# Fitting a minibinder to a MIP18 family-like domain

The surface covered by the binder ran from a cluster of loops to the short helices near the target's C-terminus, mixing nonpolar side chains with charged ones. The target was a MIP18 family-like domain-containing protein from Candidatus Bipolaricaulota, and the binder was an 87-residue helical miniprotein. All structures and outcomes here were computed, not measured, and real binding may differ.

Target sequence: MPTVGQVRAVLRGVLDPEIGINVVDLGLIYAVQVEGERITVEMTLTSPSCPLASALPAQAERVLHERFPDYKVNVALVWEPHWSPEMMAEDVRRQLGAQ

Starting binder: PPSPRFVRLYRRERRRLLRKALRELGIDPRRVRGRRRRVQRAVIRLIDSEPEPDPEMREVRRAIRDHMEHLIILHARLAGMARAARQ

The two are predicted to dock like this:
């Protein structure tokens, strides 16, 4: 049974298509639960209006299912709390601010 | 969610505008670090100056323009947070 940490490690392979940083380091992953043969993830986007980012939940489902094929994966898009830059990993936040 | 066609047009048009912006600014595509906001502003200028496209492409360009503005604001906020953290 995968741990929450293993699920998050797989999700680090999913990049925001406009910013180019993985969804975990951007602070977009709000919840991860592994119960039985089910993986449930709640995630958000940095902007509700970006067409490329709207595909991120489906992409996350695909990569998790590929890694854990015996699990039913559901990645839900949520909007509360609203994402803010303070949710980013500190080193990533400093790196983006220098750009 | 936007249609697959809209997403394909969005990706293609964004790539075109980014390439054109980089050429006009004389910026190497592999070395955009520290210049992202300048490139983003150039994309917005291109959208605002080019001839009005058909209705479908107009919506695609509007989405690209909105996202460039989002990135400019985000990078400005991040820079401000970095300055405050050093004080």

Each step edited the binder and compared the variant with the parent, the best design up to that point. Edits were carried forward only where stated.

## The Glu18 loop and the target's C-terminal end

Step 1 combined Arg14 to Lys with His75 to Tyr. Arg14, in the binder's first helix, formed a salt bridge with target Glu18, while His75, in the third, only grazed target Leu96 and Gln99. The variant showed a large gain in predicted affinity and became the parent. Lys14 kept the salt bridge, and Tyr75 settled against Leu96 and Gln99. The larger ring plausibly filled a gap, although the edits' shares could not be separated.

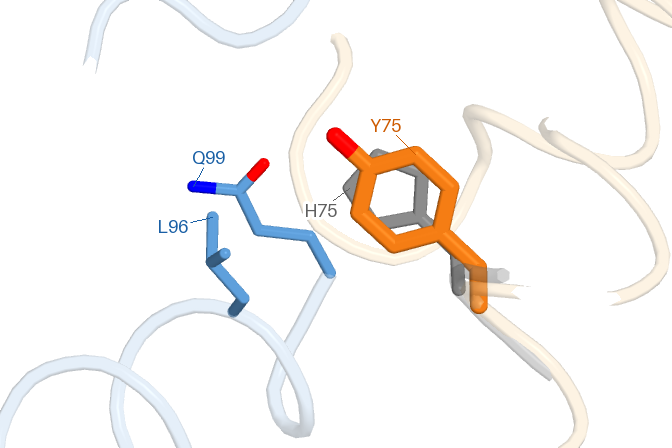
His75 to Tyr beside target Leu96 and Gln99, with the old side chain gray, the new one orange and target residues blue. Here and below, any dashes link polar atoms that lie close in one sampled model; the text goes by what most predictions agree on, which may be fewer bonds.

In step 2, Lys14 to Gly and Asp66 to Asn replaced the partner of target Glu18 and a third-helix residue that brushed target Ser49. The modelled interaction was undermined. Neither new residue held a contact, and binder His67 left target Cys50. Glycine cannot pair with a carboxylate and tends to destabilize helices, making it the likelier cause.

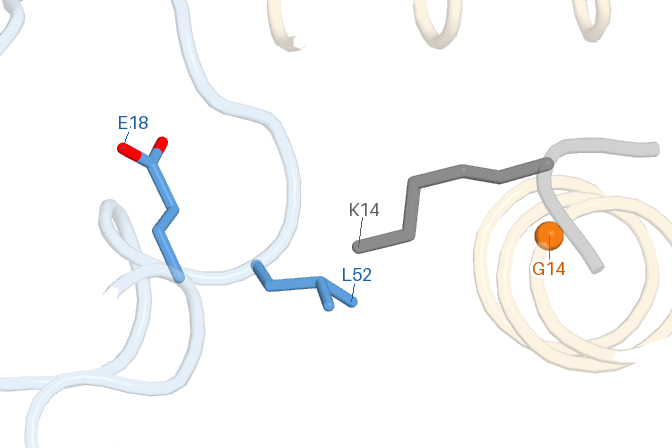
Lys14 to Gly, with target Glu18 and Leu52.

Step 3 made one edit, Tyr75 to Glu, at the ring lying against target Leu96 and Gln99. The prediction was a regression from the parent. Glu75 found no lasting partner, suggesting that a charged, flexible side chain could not replace the ring's nonpolar surface.

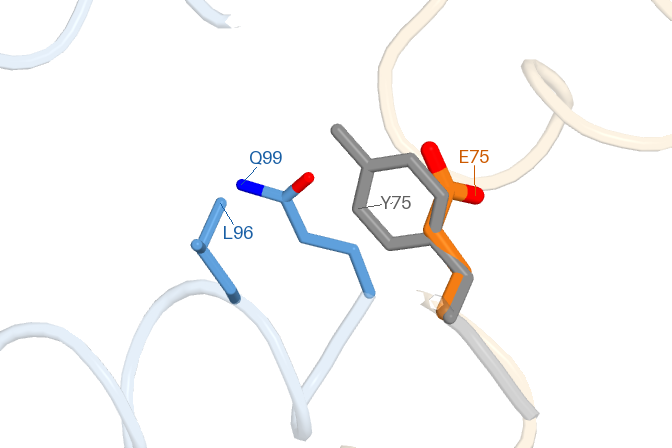
Tyr75 to Glu, with target Leu96 and Gln99.

## The Pro51 and Pro85 surfaces

Step 4 introduced Arg11 to Ile and Leu78 to Gln. Arg11, in the first helix, rested on target Leu52, and Leu78, in the third, touched target Pro85, Met88, Arg93 and Leu96. Predicted binding declined. Ile11 still met Leu52, but Gln78 lost Pro85, and binder Met81 parted from target Glu86 and Arg93. A polar amide may have suited this largely nonpolar site poorly.

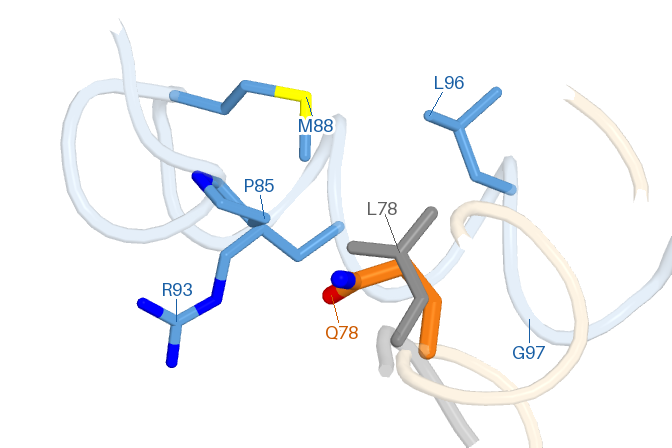
Leu78 to Gln among target Pro85, Met88, Arg93 and Leu96.

Step 5 paired Phe6 to Ile, at a first-helix ring resting on target Pro51, with Leu78 to Tyr at the same Pro85 site. Binding was computed to weaken. Ile6 no longer held Pro51. Tyr78 hydrogen-bonded to the Pro85 backbone but lost Leu96, and binder Met81 again left Glu86 and Arg93. Lost ring packing or crowding at position 78 could each have contributed.

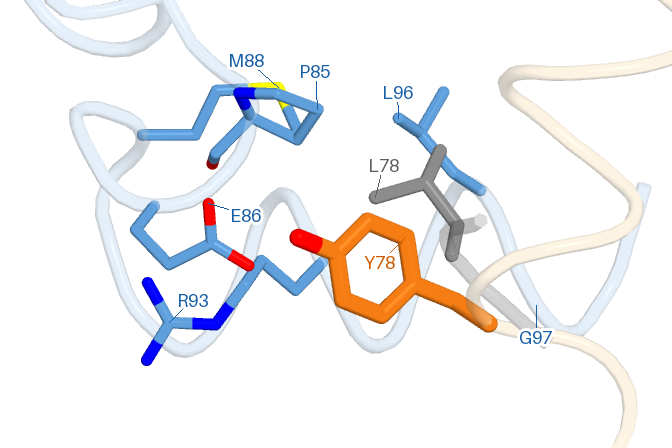
Leu78 to Tyr among target Pro85, Met88, Arg93 and Leu96.

Step 6 tested Arg33 to Asp, in a binder loop skimming target Ala98 and Gln99, and Tyr75 to Gln, at the ring against target Leu96 and Gln99. The result was a loss in predicted affinity. Asp33 made no stable contact. Gln75 hydrogen-bonded to the backbone of Leu96 and Gln99 but no longer packed against Leu96, so polar bonds seemed a poor exchange for the ring.

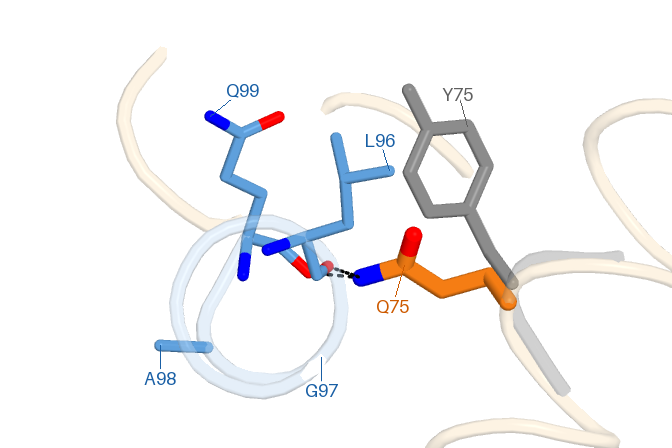
Tyr75 to Gln beside target Leu96 through Gln99.

Step 7 applied Pro2 to Val and Arg11 to Asn. Pro2, in the binder's opening loop, touched target Pro51, and Arg11 lay on target Leu52. The edits undercut the modelled interaction. Val2 kept Pro51, but Asn11 scarcely reached Leu52, perhaps for want of arginine's long aliphatic stem. Farther away, binder Arg77 lost its salt bridge with target Glu86.

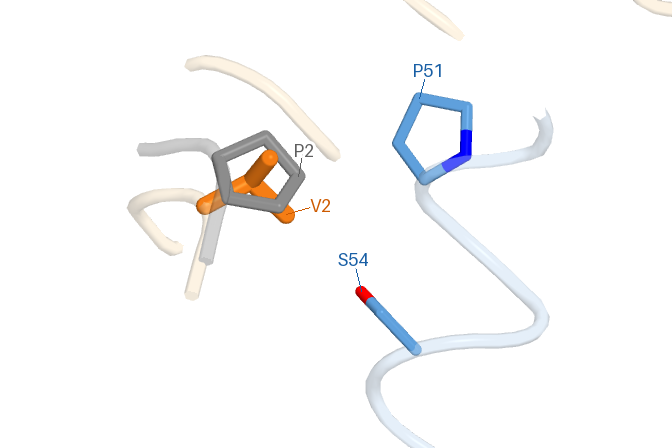
Pro2 to Val, with target Pro51 and Ser54.

Step 8 joined Lys14 to Tyr with Leu78 to Phe, altering the partners of target Glu18 and of the Pro85 site. The variant was predicted to fall far behind the parent. Tyr14 made no lasting contact, and Phe78 lost target Arg93. Binder Tyr10 and His70 also lost their hydrogen bonds to target Glu18 and Thr46. Removing the charge while adding bulk may have unseated both helices.

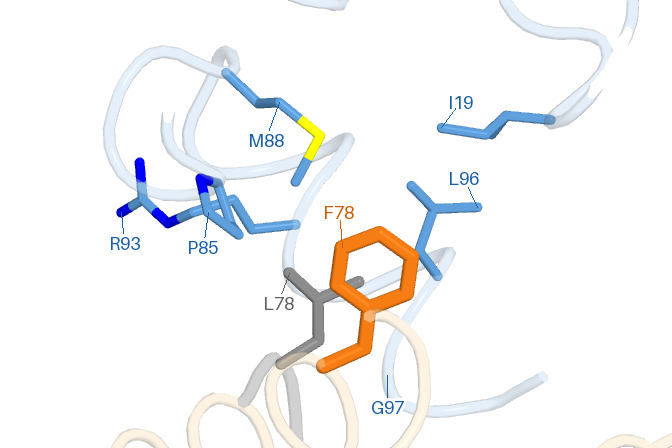
Leu78 to Phe among target Pro85, Met88, Arg93 and Leu96.

## The rim from Glu18 to Gln99

Step 9 made Tyr10 to Arg and Arg36 to Phe. Tyr10, in the first helix, hydrogen-bonded to target Glu18 and lay against target Pro51 and Leu52. Arg36, in the second, hydrogen-bonded to target Gln99. Predicted binding dropped sharply. The variant could not be placed reliably, so its contacts offered no explanation, though residues anchoring both ends of the interface had been replaced.

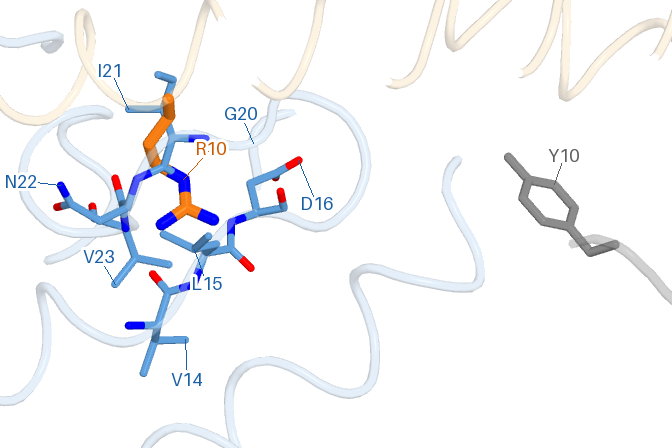
Tyr10 to Arg laid onto the parent's pose, with target Val14 to Asp16 and Gly20 to Val23.

In step 10, Leu9 to Glu changed a first-helix residue with no regular target contact, and Tyr75 to His changed the ring against target Leu96 and Gln99. Modelled binding weakened. Glu9 remained unengaged, while His75 hydrogen-bonded to the Leu96 backbone but lost the packing. This supported a role for tyrosine in step 1, although Glu9 may also have mattered.

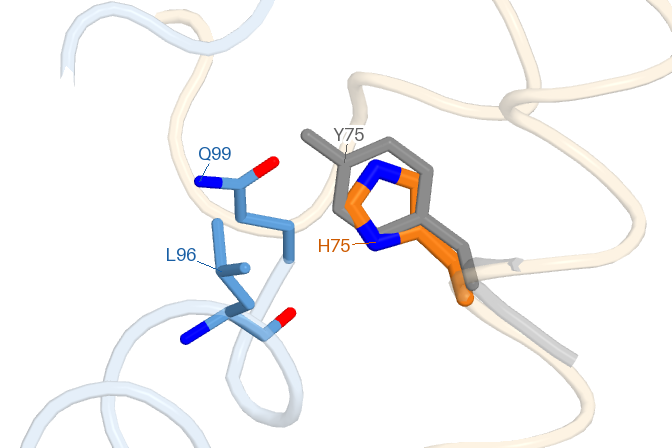
Tyr75 to His, with target Leu96 and Gln99.

Step 11 was Leu78 to Ala alone, at the side chain touching target Pro85, Met88, Arg93 and Leu96. Predicted affinity rose, and the variant became the parent. Ala78 retained only Arg93 and Leu96, while the backbone of binder Gly34 bonded to that of target Ala98 and Gln99, and binder Arg35 likewise to Gln99. The smaller residue probably let the surfaces settle together. Similar backbone bonds had appeared in steps 4, 5 and 8, however, so they did not guarantee a gain.

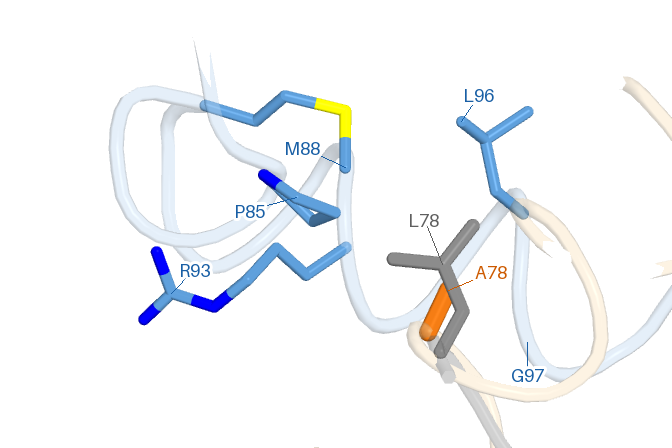
Leu78 to Ala among target Pro85, Met88, Arg93 and Leu96.

Step 12 combined Tyr10 to Leu, at the residue bridging target Glu18, Pro51 and Leu52, with Gly34 to Arg, in the loop bonded to target Ala98 and Gln99. The modelled interaction was severely undermined. Leu10 kept the nonpolar contacts but had no hydroxyl for Glu18. Arg34 only brushed the target, and the backbone bonds from binder residues 34 to 36 vanished. The loop may have depended on glycine's flexibility, but either edit could have been costly.

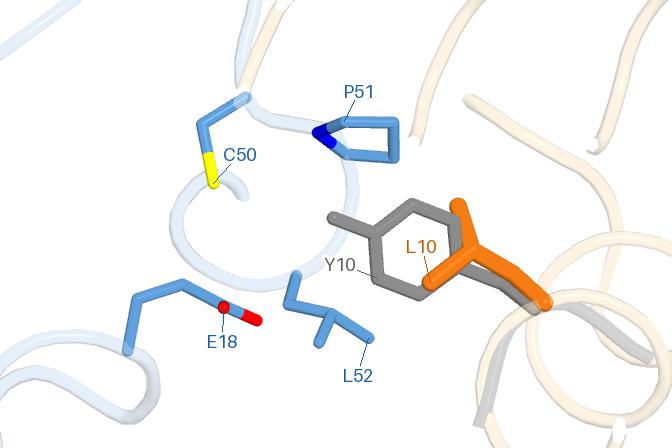
Tyr10 to Leu, with target Glu18, Cys50, Pro51 and Leu52.

## The Cys50 loop and the binder's third helix

Step 13 introduced Pro2 to Lys and His67 to Asn. Pro2 touched target Pro51, and His67, in the third helix, touched target Glu18 and Cys50. The prediction was an improvement, and both edits were carried forward. Lys2 kept Pro51, while Asn67 kept only Glu18. At the far end, backbone bonding rearranged and binder Arg37 engaged target Gln99. The local contacts did not explain the gain, and neither edit could be credited alone.

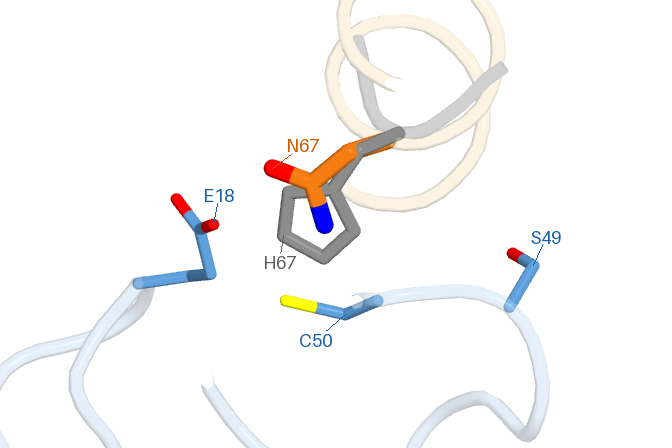
His67 to Asn beside target Glu18, Ser49 and Cys50.

Step 14 tested Lys14 to Pro, at the salt bridge with target Glu18, and Ala63 to Glu, where the third helix met target Pro51. Predicted binding declined steeply. No dependable bound arrangement emerged. Proline removed the charge and could have kinked the first helix, while glutamate may have crowded Pro51.

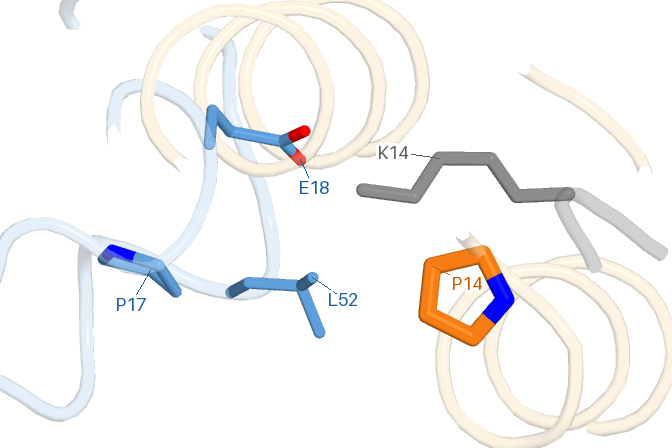
Lys14 to Pro laid onto the parent's pose, with target Pro17, Glu18 and Leu52.

Step 15 was Ile73 to Leu, at a third-helix position without a consistent target contact. Computed binding was essentially unchanged, and the parent was retained. Leu73 also stayed clear of the target, as might be expected for a conservative swap, though binder Ala63 lost its contact with target Pro51.

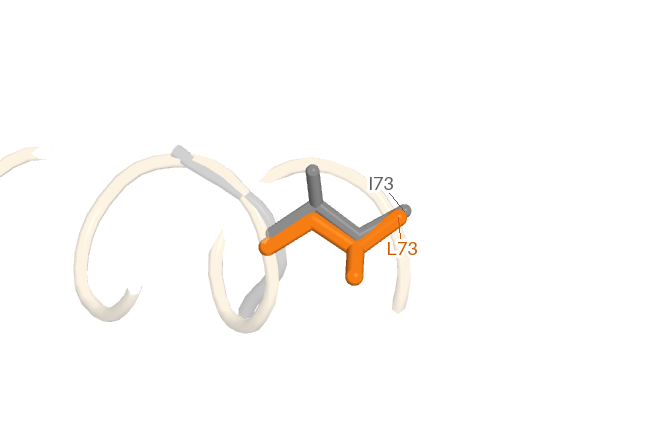
Ile73 to Leu, with no target residue close enough to be drawn.

Step 16 made Ala78 to Leu, at the methyl group against target Arg93 and Leu96. The variant lost predicted affinity. Leu78 regained target Pro85 and Met88, but binder Gly34 and Arg37 released target Gln99. As step 11 had suggested, bulk here seemed to cost more elsewhere than it earned locally.

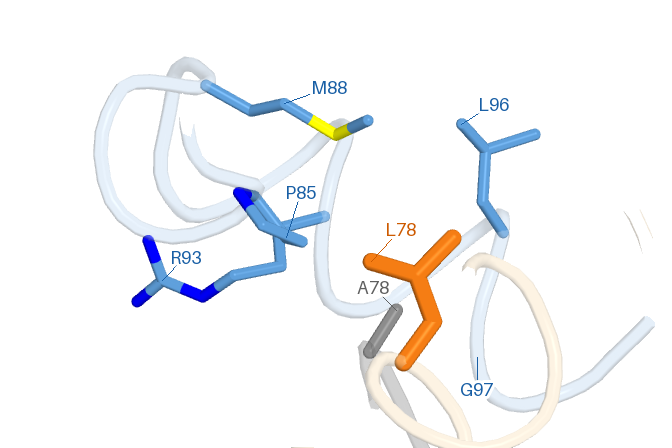
Ala78 to Leu among target Pro85, Met88, Arg93 and Leu96.

## What the target wants from a binder

The best design came from step 13 and carried Pro2 to Lys, Arg14 to Lys, His67 to Asn, His75 to Tyr and Leu78 to Ala. It was predicted to bind far better than the start, with a confidently modelled interface.

Final binder: PKSPRFVRLYRREKRRLLRKALRELGIDPRRVRGRRRRVQRAVIRLIDSEPEPDPEMREVRRAIRDNMEHLIILYARAAGMARAARQ

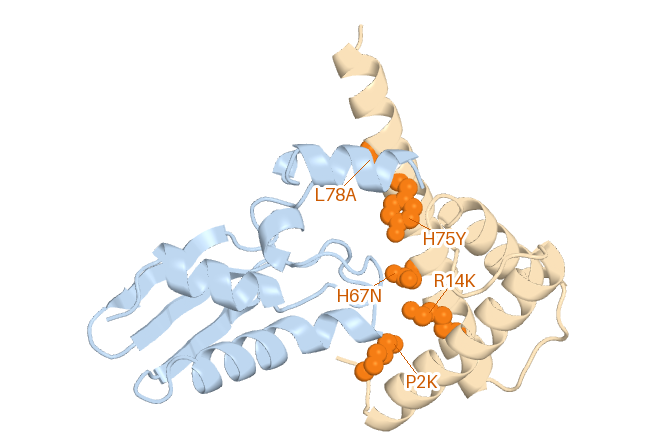
The final complex, with the target pale blue, the binder pale orange and side chains that differ from the start as orange spheres.

At target Glu18, the predictions favored a positive charge from binder position 14 and a hydrogen bond from Tyr10. Target Pro51 and Leu52 suited nonpolar packing from binder Phe6, Tyr10 and the stem of Arg11. Lys2 and Asn67 were favored as a pair. Most of these preferences were inferred from combined edits.

The clearest evidence concerned the third helix, where the predictions favored tyrosine at position 75, against target Leu96 and Gln99, and small alanine at 78. Binder His70, Leu74, Arg77 and Met81 covered target Thr46, Ile19, Pro85 and Glu86, but were never varied. Binder Gly34, Arg36 and Arg37 held target Gln99, the end of the modelled chain, which might behave differently in a longer protein.

The predictions argued against uncharged or helix-breaking residues at 14, smaller polar residues at 75, bulk at 78, and replacing Tyr10 or Gly34. Overall, they favored side chains that let the whole interface fit, even at the cost of local contact.